# Editing an antibody Fv against an Aminiphilus M48 family metallopeptidase

The binder covered an arginine-rich helical stretch near the C-terminus of this Aminiphilus M48 family metallopeptidase, an adjoining patch of aromatic side chains, and part of the N-terminal region. Nothing here was measured: all structures and outcomes are predictions.

Target sequence: MKESPEFSFASATTLPFLGRHLPLTVIPPEPGTPLFRLSDERFELRRDGRDRGASLFADWCAAWLRPHIASRLPGLAEKAGVTYSGFSVRTCRSRWGSCSASGRLSFASGLAMAETDLIEYVLVHELCHRREMNHSSRFWNHVERLLPDWRSRRSRLRELSPLLRFFR

Starting Fv: VH: EVKLEESGGGLVQPGRSMKLSCVASGFTSKINIMNWVRQSPEKGLEWIAQIINLGVITETYYSDSVKGRFTISRDDSKSSVYLQMKNLRSEDMGIYYCTWRGPDDTNWGQGTSVTVSS VL: DVVMTQTPLSLPVSLGDQASISCRSSQSIDDYFGETELHWYLQKPGQSPKLLIHRASNRASGVPDRFSGSGSGTDFTLKISRVEAEDLGVYFCSQDLEDTTTFGGGTKLELK

Here is the predicted structure of the unmutated complex.
């Protein structure tokens, strides 16, 4: 049986974002400065937030991801010819996304670590479940119509699956 | 092509330590996942430990049977992965394989034998 | 933990026979992408396991077409349409879903 990874944010020197590994720097506490931020291609973590580093990064990823999905999802749904009843972003260690029978979509906050075309793949994947609640050839035909290179995107995203366990 | 070669096995007394080595080459993935798997007559094939490269961050995982006693590590300058085994028990004996798990394949070394005997 | 159960433990055959080996998982081993992380290996005496079938039905490079894998959900089958001497050995199934890896107990394919 595998255990979850043991991370120490105190020892991390980079964090993944959009398929890149950006530096992480611990900074002094300063009035008016958030505990965790991305500035000038660098993540900054205030020393007084250091014990919460992983949760601060997870919250930051979700906060970045929500407006990104909100801006892109309606256009993709229109192209797919489907509707959905809303979406949420949450931490999930096992799946990049899901679609309920009622059309509620859910996306893992860890998607912020993947390149944007992989994020788009997950959006399309979950929208296509509005046509097929399985992974039959009909489902993949719907995906292919929107993303002809879906096999490559799926393969690349599969290699990133361990990153979902990065959040606790 | 990924190539894997284990070494370091042999005879060891219970309670003692042993370090296994795996020389590996040919990694093509940004996420580089290496495992140790052991094989014994009683338990068959059993996954033992995994090391994952997340860029500059390395993560390790252990089966419950070895947690706290075994340590997986890597040395990129030698293209090597190691399994440090401490406080060995008779149930640890078997053939230890180094494996690499890619997206569409799994490569195994030839294995190195560990015998735990008083 | 996902338990992988193989049957039979031993499968005596004559050369030219069809052989069929069963593997059952205690729960679904489909990944997020809808692919089954079920793999088959052959281990010949004195050798390490070699991949035969990945993701339930895909033959690995160099594996003859007399080997086929099938199944979905929790029930999986490896078939050998005409057994040859080089096919003798121990067959293992495995699941490799996420952060777990477990193996079946093995099936020895041997001459009657």
């Amino acid at each position: 049986m595998k255990e979850s990874p043991e991370f120490s944010f105190a020892s991390a020197t980079t964090l993944p974002f959009l398929g890149r590994h950006l530096p992480l720097t611990v900074i002094p506490p300063e009035p008016g400065t958030p505990l965790f931020r991305l500035s000038d291609e660098r993540f900054e973590l205030r020393r007084d937030g250091r014990d919460r580093g992983a949760s601060l990064f997870a919250d930051w990823c979700a906060a970045w991801l929500r407006p990104h999905i909100a801006s892109r999802l309606p256009g993709l749904a229109e192209k797919a010819g489907v509707t959905y009843s809303g979406f949420s972003v949450r931490t999930c260690r096992s799946r990049w996304g899901s679609c309920s029978a009622s059309g509620r979509l859910s996306f893992a906050s860890g998607l912020a670590m993947a390149e944007t075309d992989l994020i788009e793949y997950v959006l399309v994947h979950e929208l296509c479940h509005r046509r097929e609640m399985n992974h039959s050839s009909r489902f993949w035909n719907h995906v292919e119509r929107l993303l002809p290179d879906w096999r490559s995107r799926r393969s690349r995203l599969r290699e990133l699956s361990p990153l979902l366990r990065f959040f606790r | 092509e990924v190539k894997l070669e284990e070494s370091g096995g042999g005879l060891v007394q219970p309670g003692r330590s042993m370090k296994l080595s795996c020389v590996a080459s040919g990694f093509t993935s940004k996420i580089n996942i290496m495992n140790w798997v052991r094989q014994s007559p009683e338990k068959g094939l059993e996954w033992i430990a995994q090391i994952i490269n997340l860029g500059v961050i390395t993560e390790t995982y252990y089966s419950d049977s070895v947690k706290g006693r075994f340590t997986i590590s890597r040395d990129d300058s030698k293209s090597s992965v190691y399994l440090q085994m401490k406080n060995l028990r008779s149930e640890d004996m078997g053939i230890y394989y180094c494996t690499w798990r890619g997206p569409d394949d799994t490569n195994w070394g030839q294995g190195t034998s560990v015998t735990v005997s008083s | 933990d996902v338990v992988m159960t193989q049957t039979p433990l031993s499968l005596p055959v004559s050369l030219g026979d069809q052989a069929s080996i069963s593997c059952r998982s205690s729960q679904s081993i489909d990944d997020y992408f809808g692919e089954t992380e079920l793999h088959w290996y052959l281990q010949k005496p004195g050798q390490s396991p070699k991949l035969l079938i990945h993701r339930a039905s895909n033959r690995a490079s160099g594996v003859p077409d007399r080997f086929s894998g099938s199944g979905s959900g929790t029930d999986f089958t490896l078939k050998i349409s005409r057994v040859e001497a080089e096919d003798l050995g121990v067959y293992f199934c495995s699941q490799d879903l996420e952060d777990t890896t477990t193996f079946g107990g093995g099936t020895k394919l041997e001459l009657k």

Binder residues are marked heavy or light, and all others belong to the target. Numbering runs sequentially along each chain rather than following an antibody scheme.

At the start, light CDR-L1 reached the surface around W96, H125, R154 and R158, while heavy CDR-H2 lay against T14, L163 and F166. Each variant was built on the running best and compared with it.

## 1. CDR-H2 and CDR-L1

After heavy G55->Y + light E35->D, the modelled interface was plausibly more stable. Heavy G55 had made no lasting contact, whereas the tyrosine lay against P16, H21 and L163. Light E35 had formed salt bridges with R154 and R158, and the shorter aspartate held only R158 in this model. Elsewhere, heavy Q50 gained a hydrogen bond to R165, and the light Y32 backbone gained one to H135.

Covering unused surface with a ring is an appealing explanation, but neither edit was tested alone. Both were carried forward.

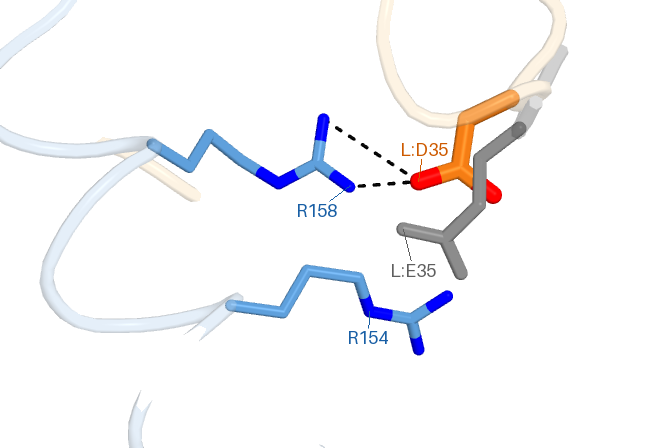
Light E35->D beside R154 and R158, with the old side chain gray, the new one orange and target residues blue. Dashes in these pictures mark polar contacts in a single prediction; the discussion ignores those that don't recur across predictions.

## 2. The aromatic patch

The light Y32->W form was predicted to grip the target more tightly. The tyrosine had contacted R95, W96, G97 and H125, with hydrogen bonds to E126 and, through its backbone, H135. Tryptophan kept those bonds, added one to the G97 backbone, and reached Y121, V122 and L157.

The larger indole probably filled this partly hydrophobic site better while still offering a hydrogen-bond donor. This variant became the running best.

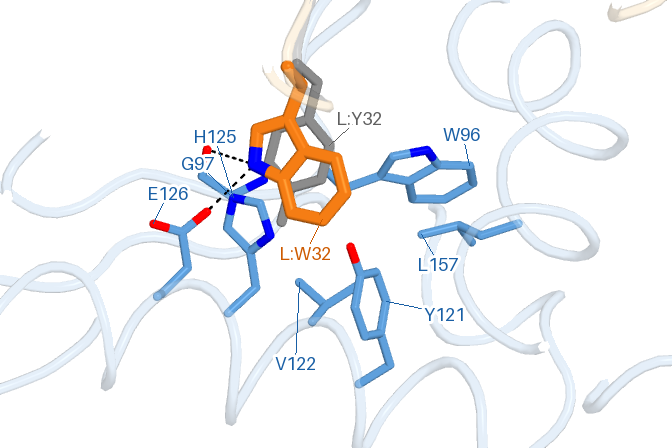
Light Y32->W among W96, G97, Y121, V122, H125, E126 and L157.

## 3. CDR-H2 against the helix

Predicted affinity following heavy L54->R turned out far lower. Leucine had rested against P162, R165 and F166. Arginine touched P162, L163 and F166 but brought its positive charge near R165, and neighboring heavy Y55 and heavy V56 lost contacts with H21, F7 and S8.

Charge repulsion on a largely nonpolar patch was a likely cause. The leucine stayed.

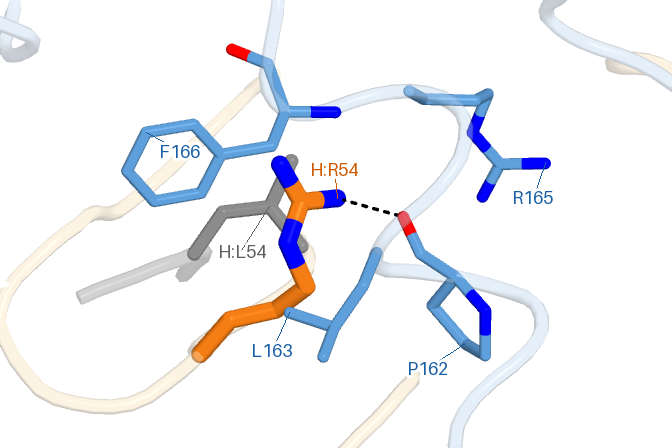
Heavy L54->R near P162, L163, R165 and F166.

## 4. CDR-H2 and CDR-L3

With heavy V56->I + heavy I57->S + light D99->I, the binder was expected to bind more readily. Heavy V56 had touched F7, T13 and L15 and shared a backbone hydrogen bond with S8. Its replacement settled against L15, P16 and F166. Heavy S57 kept the old isoleucine's contact with F7 but gave up P5 and F166. Light I99 only grazed R93 and R165, losing the aspartate's salt bridge to R93.

Hydrophobic contact may have been redistributed to advantage, though the contacts don't show which edit helped. All three joined the running best.

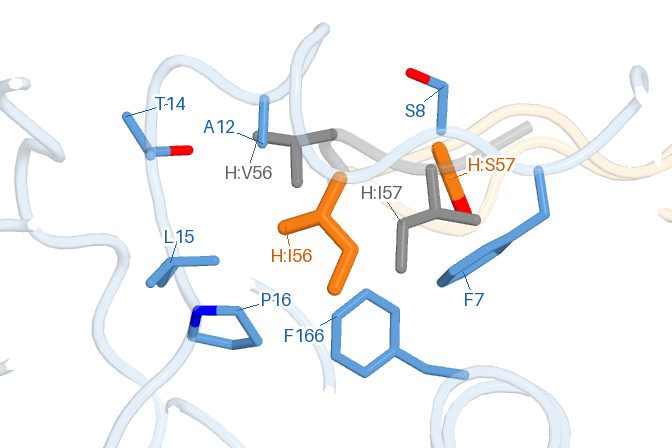
Heavy V56->I + heavy I57->S with F7, S8, L15, P16 and F166.

## 5. CDR-H1

Following heavy K30->R, the complex showed essentially unchanged binding in the model. Lysine had had no consistent partner, while arginine hydrogen-bonded to H21. An exposed hydrogen bond competes with water, which may explain why this one earned so little. The edit was not kept.

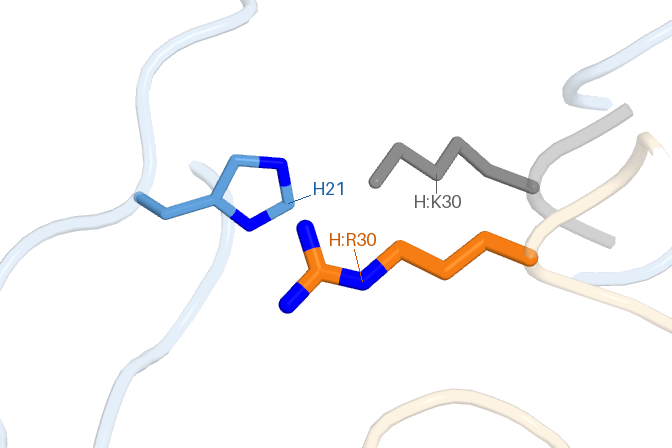
Heavy K30->R next to H21.

## 6. CDR-H2, CDR-L1 and CDR-L2

Given heavy E59->H + light F33->Y + light R55->W, the model expected greatly diminished binding. Heavy H59 traded a salt bridge with R168 for contacts with P5, E6, F7 and F166. Light Y33 retained the phenylalanine's contacts with W96, R154, L157 and R158, adding hydrogen bonds to W96, S161 and the L157 backbone. Light W55 still touched R158, without the arginine's like charge. Heavy Q50 lost its bond to R165.

Much of that looked attractive on paper. The lost salt bridge or the cost of burying a hydroxyl could have outweighed it, but the causes could not be separated. None of the edits was retained.

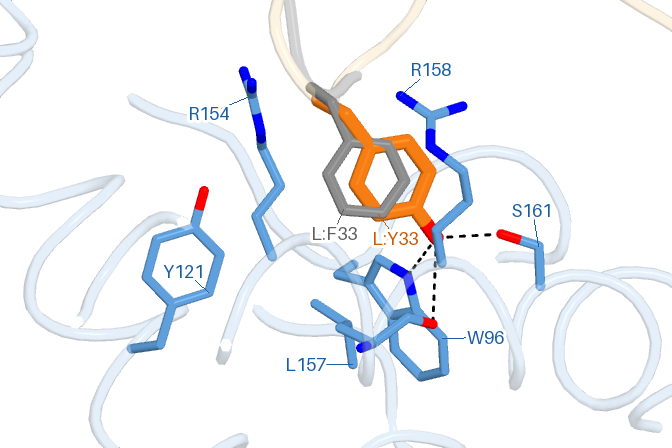
Light F33->Y with W96, R154, L157, R158 and S161.

## 7. CDR-H2 near the target's N-terminus

After heavy T58->I, the predicted interface was plausibly as stable as before. Threonine had brushed E6, and isoleucine brushed S4 and F7. Apparently neither came close enough for hydrophobicity to matter. The running best stood.

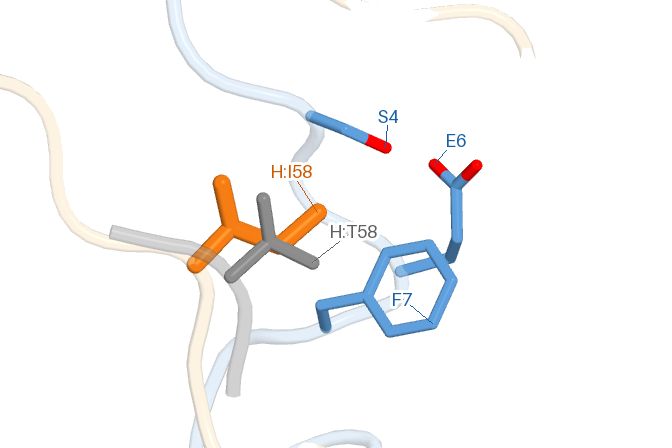
Heavy T58->I near S4, E6 and F7.

## 8. The CDR-L1 glycine

The light G34->A form was computed to grip less tightly. Glycine had made only glancing contact with H135 and R154. Alanine pressed against H135, and the hydrogen bond from the light W32 backbone to that histidine disappeared.

Even a methyl group may have crowded the site or restricted the loop's shape. Glycine was kept.

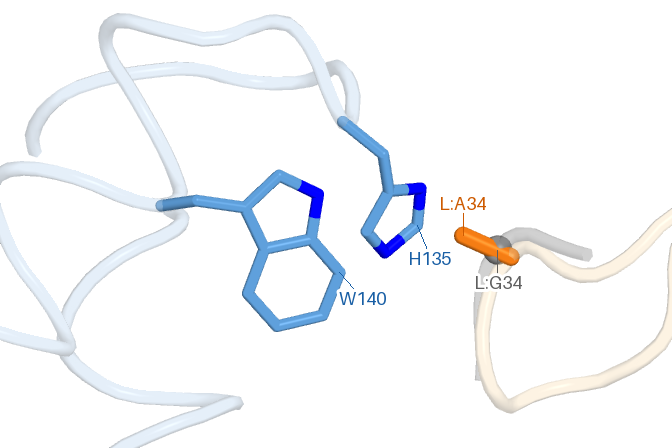
Light G34->A beside H135 and W140.

## 9. CDR-H2 beside P162

Modelled affinity following heavy I52->V came out about the same. Isoleucine had sat against P162, whereas the smaller valine only skimmed P162 and R165. New contacts from heavy I31 to L160 and heavy L54 to F166 may have compensated. The edit was not adopted.

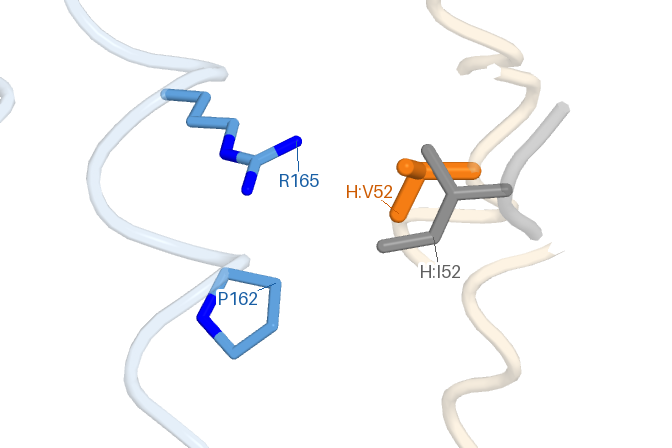
Heavy I52->V near P162 and R165.

## 10. CDR-H3 and CDR-L1

With heavy R101->Y + light F33->D, the binder was predicted to bind far less readily. The complex could not be modelled reliably, so there were no new contacts to interpret.

Heavy R101 had had no stable contact with the target, while light F33 had nestled among W96, R154, L157 and R158. Replacing that ring with a small charged group was the more obvious suspect, although heavy R101 might have supported the Fv's own structure. Both edits were dropped.

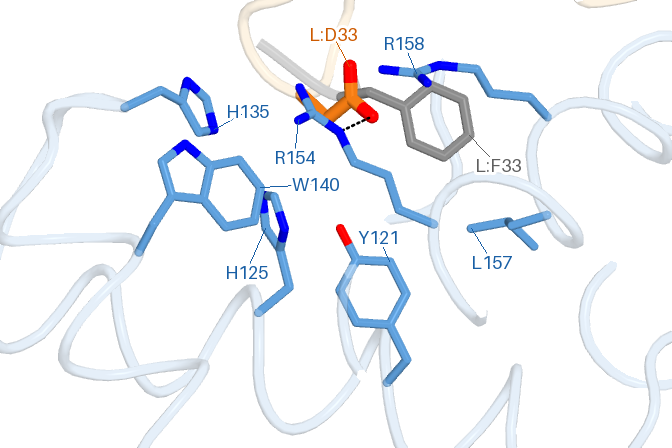
Light F33->D with Y121, H125, H135, W140, R154, L157 and R158.

## 11. CDR-H2 and CDR-L3

Following heavy L54->Y + light E98->T, the modelled complex showed impaired binding. Heavy L54 had touched P162, L163 and R165, and the tyrosine touched L163 and F166 instead. Light E98 had only grazed S94, and threonine found no regular partner.

Together with variant 3, this suggested that leucine fitted the helix better than longer side chains, though the light edit may have contributed. Neither was kept.

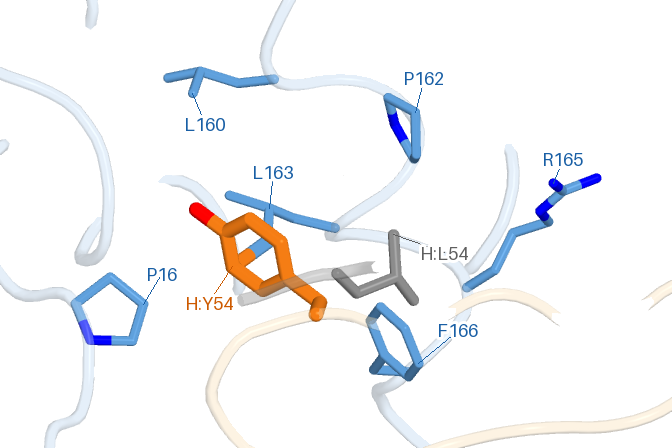
Heavy L54->Y near P162, L163, R165 and F166.

## 12. CDR-H2, CDR-L1 and CDR-L3

Given heavy E59->R + light W32->E + light I99->Y, the model expected much weaker binding. Heavy R59 hydrogen-bonded to the backbone of R165, F166 and F167 but forfeited the R168 salt bridge. Light E32 stayed near R95 and W96, losing tryptophan's contacts with Y121, V122, H125 and L157 and its bonds to G97 and E126. Light Y99 made fuller contact than isoleucine, against P162 and R165.

Emptying the aromatic site and placing an acid near E126 probably hurt, consistent with variant 2, but the other edits could share the blame. The running best was unchanged.

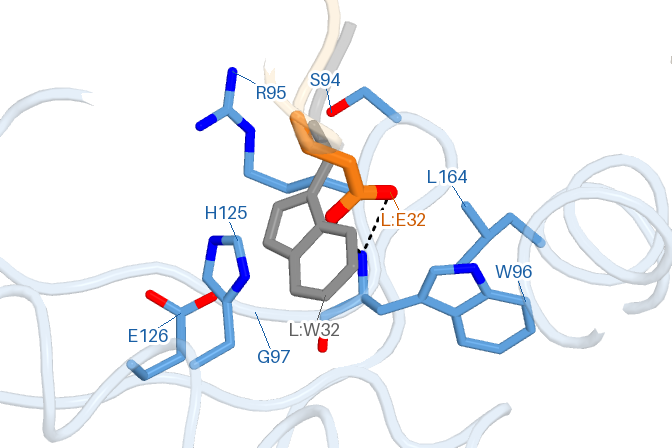
Light W32->E with R95, W96, G97, H125 and E126.

## 13. CDR-L1 and CDR-L3

After light D35->V + light I99->M, the computed interface was plausibly far less stable. In the running best, light D35 bridged both R154 and R158, whereas valine scarcely reached R158. Light M99 leaned on P162 and R165, much as the tyrosine had, and the light F33 backbone lost its hydrogen bond to R154.

Removing the arginines' acidic partner was a likely cause, although a longer side chain at light 99 might also have been unfavorable. Both edits were discarded.

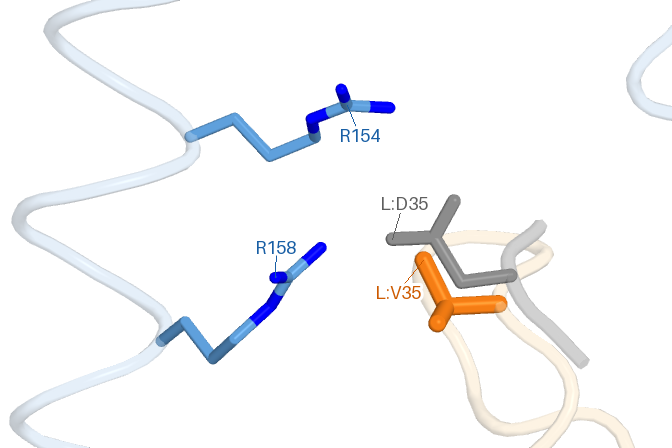
Light D35->V beside R154 and R158.

## 14. CDR-H2 and CDR-L1

The heavy T58->I + light F33->L form was predicted to grip far less tightly. Heavy I58 made no persistent contact, where threonine had brushed E6. Light L33 still touched R154 and R158 but lost phenylalanine's reach to W96 and L157.

Because the heavy edit alone had been neutral in variant 7, light F33->L was probably responsible. Hydrophobicity without the broad, flat ring seemed insufficient. Neither edit was carried forward.

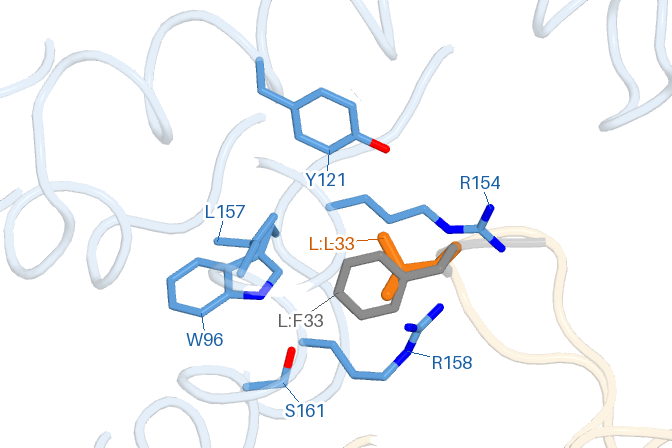
Light F33->L with W96, Y121, R154, L157, R158 and S161.

## The resulting design

The overall best was variant 4, carrying heavy G55->Y + heavy V56->I + heavy I57->S + light Y32->W + light E35->D + light D99->I. Its interface was modelled with confidence, and it was predicted to bind far better than the starting Fv.

Final Fv: VH: EVKLEESGGGLVQPGRSMKLSCVASGFTSKINIMNWVRQSPEKGLEWIAQIINLYISTETYYSDSVKGRFTISRDDSKSSVYLQMKNLRSEDMGIYYCTWRGPDDTNWGQGTSVTVSS VL: DVVMTQTPLSLPVSLGDQASISCRSSQSIDDWFGDTELHWYLQKPGQSPKLLIHRASNRASGVPDRFSGSGSGTDFTLKISRVEAEDLGVYFCSQDLEITTTFGGGTKLELK

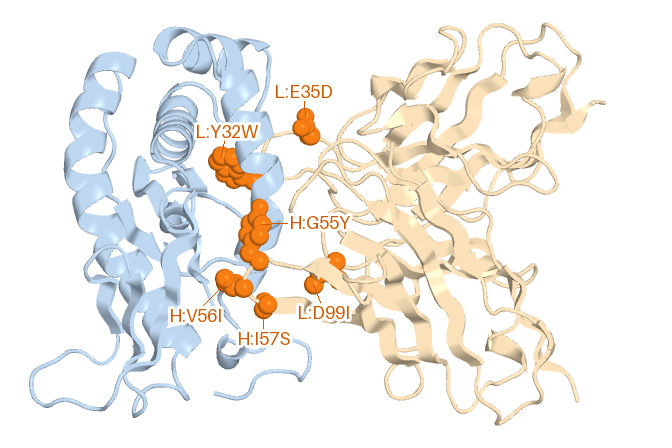
The whole final complex, with the target pale blue, the binder pale orange and side chains that differ from the start as orange spheres.

## What this target wants

The predictions favored an aromatic anchor in CDR-L1: tryptophan at light 32, between W96, H125 and their hydrophobic neighbors, and phenylalanine at light 33, against W96, L157 and the flanking arginines. Glycine was preferred to alanine at light 34.

They also favored nonpolar coverage from CDR-H2, with leucine at heavy 54 on P162 and L163. Tyrosine at heavy 55 near H21, isoleucine at heavy 56 against L15, P16 and F166, and acids at light 35 and heavy 59, facing R154, R158 and R168, all belonged to the favored design, though these positions were only edited in combination.

The predictions argued against positive charge at heavy 54, shrinking the CDR-L1 aromatics and, less certainly, removing those acids. Extra or altered contacts at heavy 30 and heavy 58 brought no predicted gain.